The target is a cold shock domain (CSD) protein from Oscillospiraceae, a member of a small beta-barrel family known for binding nucleic acids.

Target sequence: MKGTIKFFNTKRGYGFITGEDGNDYFLHISAIESFAGVYPVGGQKVEYGEIYDAPKGKEARHVILVEQ

The binder is an antibody Fv, a VH paired with a VL. Residues are numbered sequentially along each chain.

Starting VH and VL: VH: QVQLVESGGGVVQPGRSLRLSCAASGFTFSDYLMHWVRQTTGKGLEWVAIIWKRGTDKYYADSVKGRLTISRDNSKNTLYLQMNSLRVEDTALYYCARYTKVTRRGSVRIGIWGQGTMVTVSS VL: DIQMTQSPSTLSASVGDRVTITCRASQSIYSFLAWYQQKPGKAPNLLIYKAYRLQSGVPSRFSGSGSGTEFTLTISSLQPDDFATYYCQQYMNGFTFGQGTRVEIK

The site centers on the target loop E33 to Y39. VL covers I29, F35 and Y39, mostly with aromatic and other hydrophobic side chains, while its R53 forms a salt bridge with target E33. VH sits over A36 and the strand I64 to E67, where W52 lies flat on several residues and K53 and R54 reach E67. The patch is thus greasy in the middle with acidic residues around it.

All structures and binding effects below are computed, and no experiment backs them. Each mutant is built on the template, meaning the best design so far, and replaces it only if predicted to bind better.

## Mutant 1: VL Y30->F, N93->L

With these two mutations, predicted binding is about unchanged, so the template stays. VL Y30 sits against target I29; F30 keeps that contact and adds G13. VL N93 packs against Y39, whereas L93 only grazes Y39 and G37. Since F30 differs from tyrosine only by a hydroxyl, the ring is probably what matters there.

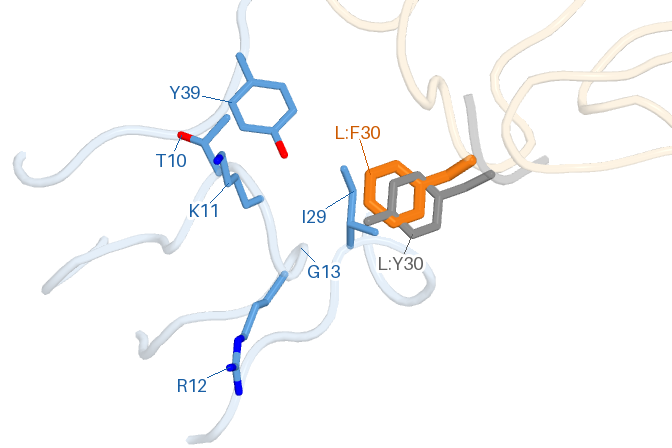
VL Y30->F beside target residues G13 and I29, with the old side chain in gray, the new one in orange and the target in blue. Only one of the repeated predictions is pictured each time, with dashes for its possible hydrogen bonds; the discussion ignores those that don't recur across predictions.

## Mutant 2: VH G55->P and Y59->I, VL F32->Y

This triple mutant is expected to be a much weaker binder, and the template is kept. In the template, VH G55 lies near target E67, VH Y59 covers V38, and VL F32 nestles among I29, I32 and F35. The model finds no reliable placement for the mutant, so there are no new contacts to read. One possible factor is the polar hydroxyl that Y32 brings to a hydrophobic pocket, but the three mutations can't be separated.

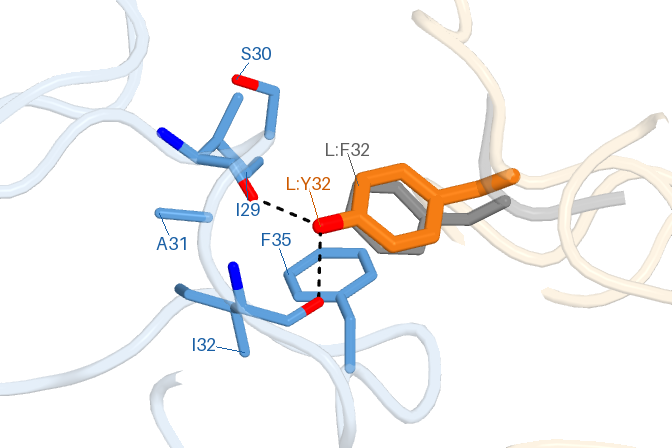
VL F32->Y near target residues I29, I32 and F35.

## Mutant 3: VH R54->Y, VL Y91->L

The predicted effect of this pair is negative, and the template stands. VH R54 contacts E67 through its backbone and side chain, and its side chain also hydrogen-bonds to the backbone of Q68. Y54 keeps the E67 contacts but loses Q68. VL position 91 touches F35 only lightly either way. Losing a positive charge beside acidic E67 may explain the drop.

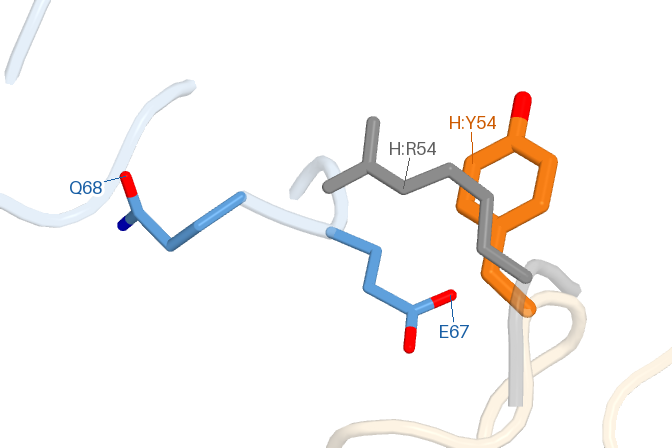
VH R54->Y next to target residues E67 and Q68.

## Mutant 4: VH K53->R and S107->R, VL Y30->R

Three new arginines make for a much weaker predicted binder; the template remains. VH K53 gives a backbone hydrogen bond to E67, VH S107 has no steady contact, and VL Y30 packs on I29. No dependable pose emerges for the mutant. At VL position 30, a charge replaces an aromatic ring close to the target's own K11 and R12, which could be repulsive.

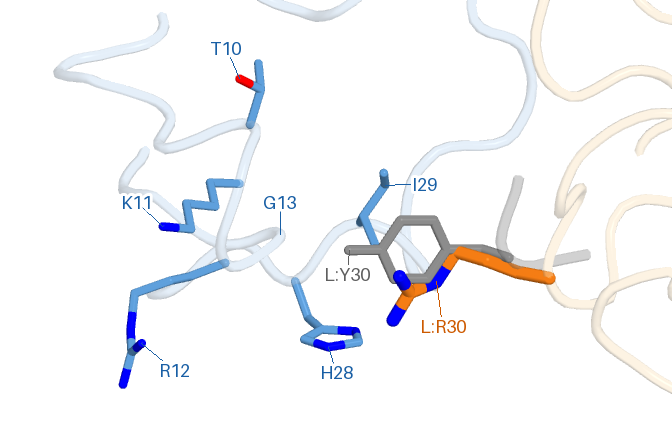
VL Y30->R near target residues K11, R12 and I29.

## Mutant 5: VH W52->H, VL R53->H and M92->T

The predicted effect of this combination is strongly negative, so nothing carries forward. VH W52 spans A36, L65, V66 and E67, VL R53 pairs with E33, and VL M92 covers F35 and Y39. All three residues become smaller, and the model can't place the complex with confidence. Lost hydrophobic surface is a likely contributor, though the share of each mutation is unknown.

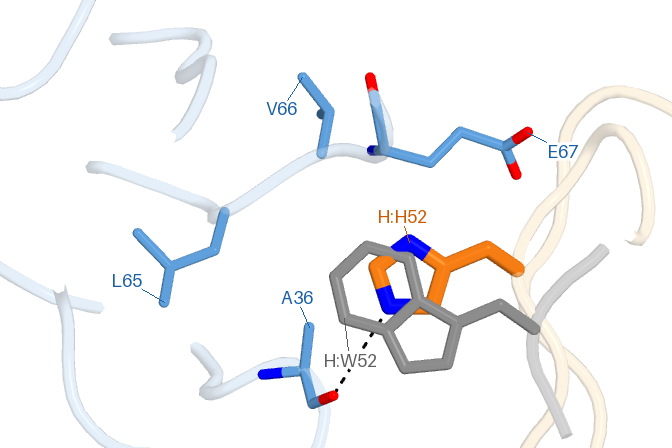
VH W52->H over target residues A36, L65, V66 and E67.

## Mutant 6: VH D57->K, K101->Y

This double mutant is expected to be a stronger binder and becomes the new template. VH D57 places a negative charge near target E67; K57 hydrogen-bonds to Q44 instead. VH K101 has no steady contact, while Y101 packs on I64. Nearby, VH Y99 now packs on S34 and A36. Removing the clash of like charges at E67 probably helps, but Y101 may matter as much.

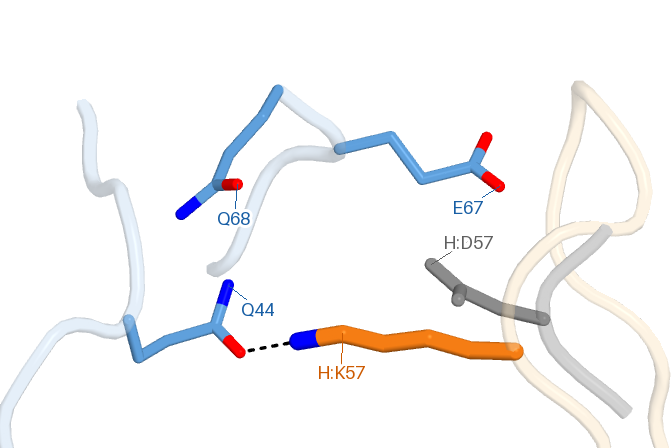
VH D57->K near target residues Q44 and E67.

## Mutant 7: VH Y59->L, VL Y30->T and Y91->K

Here the model predicts a much weaker binder, and mutant 6 remains the template. VH Y59 covers G37 and V38, VL Y30 packs on I29, and VL Y91 brushes E33 and F35. Three aromatic rings disappear at once, and no trustworthy pose is left to examine. The loss of aromatic surface is a reasonable suspect.

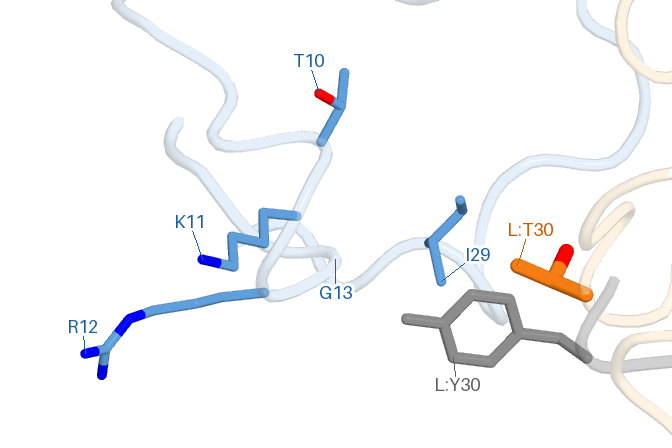
VL Y30->T near target residues G13 and I29.

## Mutant 8: VH L33->W, R54->A, Y99->R

Predicted binding falls sharply with these three mutations, and the template is unchanged. W33 actually gains contact, reaching F35 and E67 as well as A36. A54, however, gives up the salt bridge with E67 and barely meets Q68. R99 trades packing on S34 and A36 for a hydrogen bond to the backbone of F35. The missing charge pair at E67 may account for part of the loss.

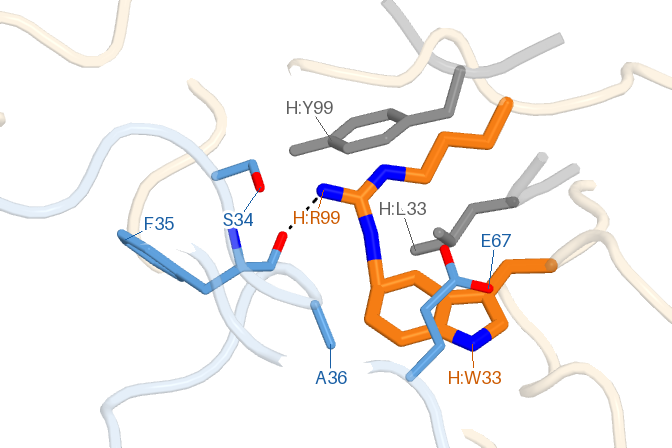
VH L33->W and Y99->R around target residues S34, F35, A36 and E67.

## Mutant 9: VL F32->N, N93->D, G94->L

This VL trio is expected to be a far weaker binder, leaving the template in place. N32 loses F35 and only skims I29. D93 still packs on Y39, and L94 keeps the backbone-to-backbone hydrogen bond with G37. The clearest local loss is therefore at position 32, where a small polar side chain suits hydrophobic neighbors poorly. VH L33 and I50 also lose A36.

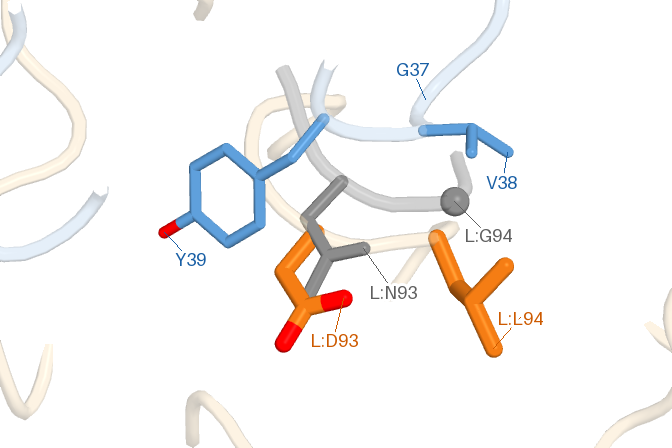
VL N93->D and G94->L beside target residues G37, V38 and Y39.

## Mutant 10: VH T56->N, VL M92->L

The predicted effect is negative, and the template holds. VH T56 makes both backbone and side-chain hydrogen bonds to E67; N56 makes neither and just touches Q68. VL L92 still packs on F35 and Y39 but loses I29. The missing hydrogen bonds to E67 are the plainest explanation, without clearing L92.

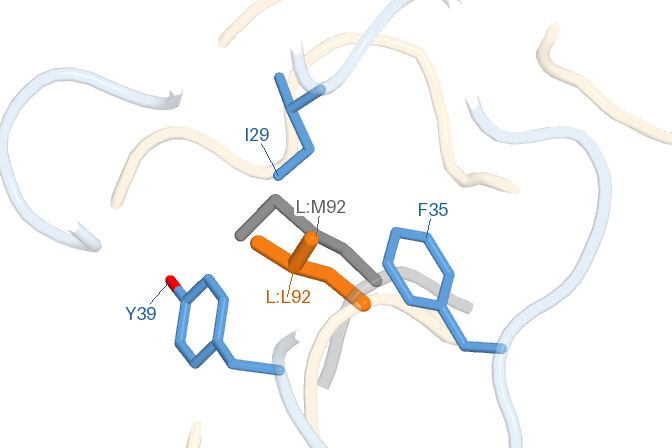
VL M92->L among target residues I29, F35 and Y39.

## Mutant 11: VH L33->H and G111->D, VL M92->F

Taken together, these mutations are predicted to strengthen binding, and this mutant becomes the template. VH H33 has less contact with A36 than L33 did, and position 111 touches nothing steadily before or after. VL F92 packs on F35 and Y39. Meanwhile VH Y99 and Y101 gain hydrogen bonds at S34, although VH R104 loses its salt bridge with E47. An aromatic side chain facing F35 and Y39 is a plausible benefit, not an isolated one.

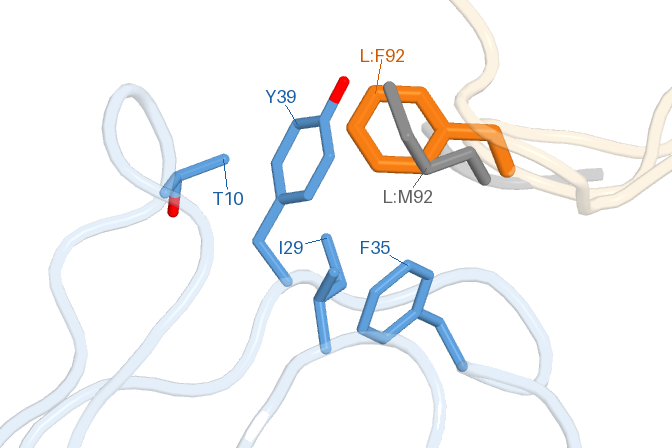
VL M92->F near target residues I29, F35 and Y39.

## Mutant 12: VH K53->V, R105->Y, R109->G

The model expects a stronger binder again, and this mutant takes over as the template. V53 makes a backbone hydrogen bond to E67, where K53 had only light contact. R105 packs on H62; Y105 does too, adding G49 and a side-chain hydrogen bond to its backbone. Position 109 has no steady contact in either version. Y105 probably contributes by pairing a ring with a hydroxyl, though V53 could share the credit.

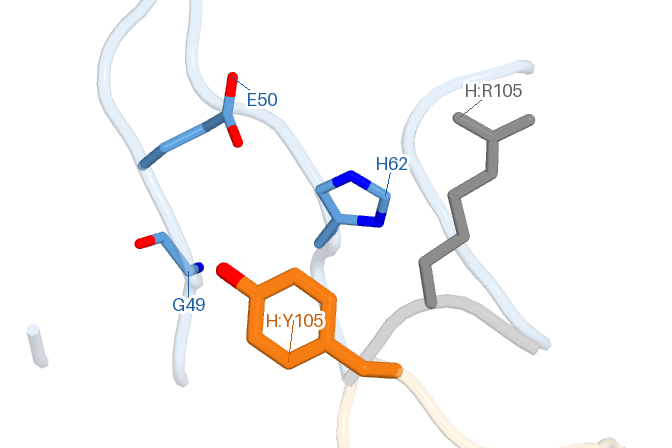
VH R105->Y near target residues G49 and H62.

## Mutant 13: VH Y105->G, VL F32->I and Y91->W

This one is expected to be a weaker binder, so the template stays. G105 loses every steady contact with G49 and H62. I32 keeps its packing on I29 and F35, while W91 gives up S34 for faint contact with F35 and G37. With no side chain at 105, the loss there is the easiest to see, but the others may add to it.

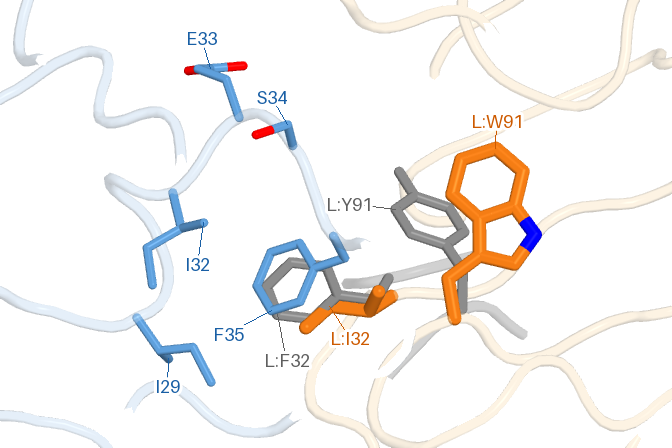
VL F32->I and Y91->W near target residues I29, S34 and F35.

## Mutant 14: VH Y99->F, VL Y91->G

Again the predicted effect is negative, and the template is retained. F99 still packs on A36 but can't make the hydrogen bond to S34, having no hydroxyl. G91 loses the packing on S34. Either change could weaken the hold on S34, and VH R104 also loses its salt bridge with E47.

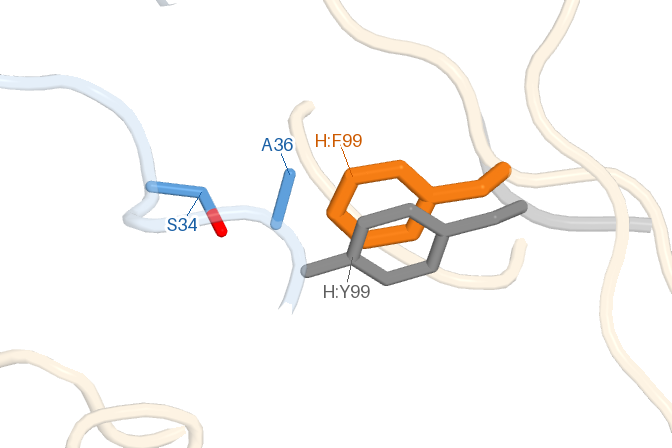
VH Y99->F beside target residues S34 and A36.

## Mutant 15: VH G55->S and Y99->W, VL N93->V

A much weaker binder is predicted for this set, and the template survives. S55 loses the backbone hydrogen bond to E67. W99 drops both the S34 hydrogen bond and the A36 packing, perhaps because it is too bulky. V93 gains packing on Y39, which evidently doesn't make up for the rest.

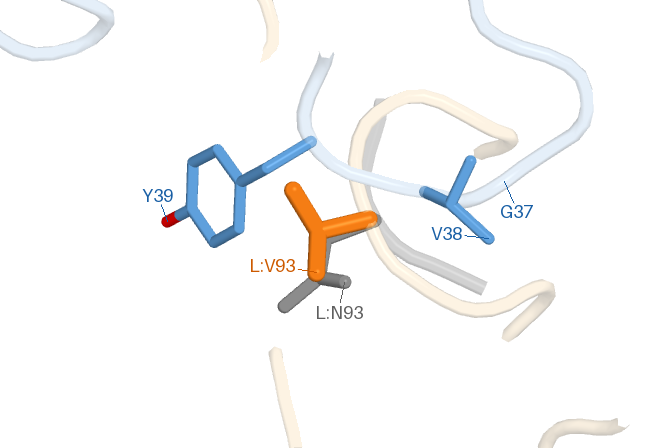
VL N93->V near target residues G37, V38 and Y39.

## The best design

Mutant 12 is the overall best, predicted to bind far more strongly than the starting design. It carries VH L33->H, K53->V, D57->K, K101->Y, R105->Y, R109->G and G111->D, plus VL M92->F.

Final VH and VL: VH: QVQLVESGGGVVQPGRSLRLSCAASGFTFSDYHMHWVRQTTGKGLEWVAIIWVRGTKKYYADSVKGRLTISRDNSKNTLYLQMNSLRVEDTALYYCARYTYVTRYGSVGIDIWGQGTMVTVSS VL: DIQMTQSPSTLSASVGDRVTITCRASQSIYSFLAWYQQKPGKAPNLLIYKAYRLQSGVPSRFSGSGSGTEFTLTISSLQPDDFATYYCQQYFNGFTFGQGTRVEIK

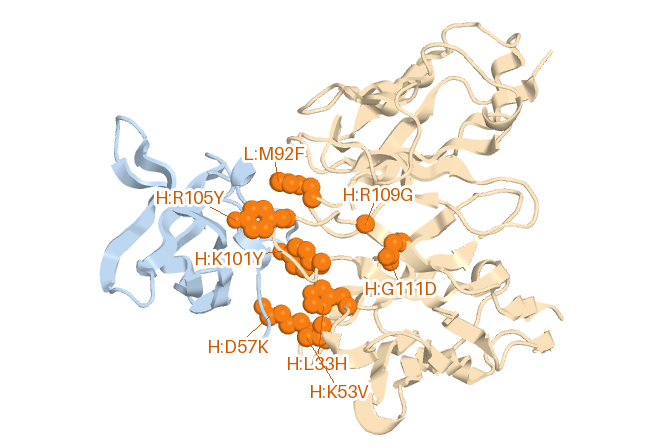
The whole final complex, with the target in pale blue, the binder in pale orange and the side chains that differ from the start as orange spheres.

## What this target wants from a binder

The predictions favor aromatic side chains over the greasy center. VL F32 and F92 serve I29 and F35, and every replacement tried for F32 sits in a losing mutant. VL position 30 tolerates F in place of Y, but R and T appear only in large losses. On VH, W52 and Y59 look worth keeping. Y99 seems to need both its ring and its hydroxyl, since R, F and W all come with losses, and Y101 and Y105 extend the contact to S34, I64, G49 and H62.

Around E67, the predictions favor positive or hydrogen-bonding groups: R54, T56 and K57, with G55 left as glycine. VL R53 plays a similar charge-pairing role at E33, and VH R104 at E47. What to avoid is negative charge near E67, small or polar replacements in the hydrophobic pocket, and extra arginine near K11 and R12. Most of these mutations were tested in groups, so these are leanings rather than proven single effects.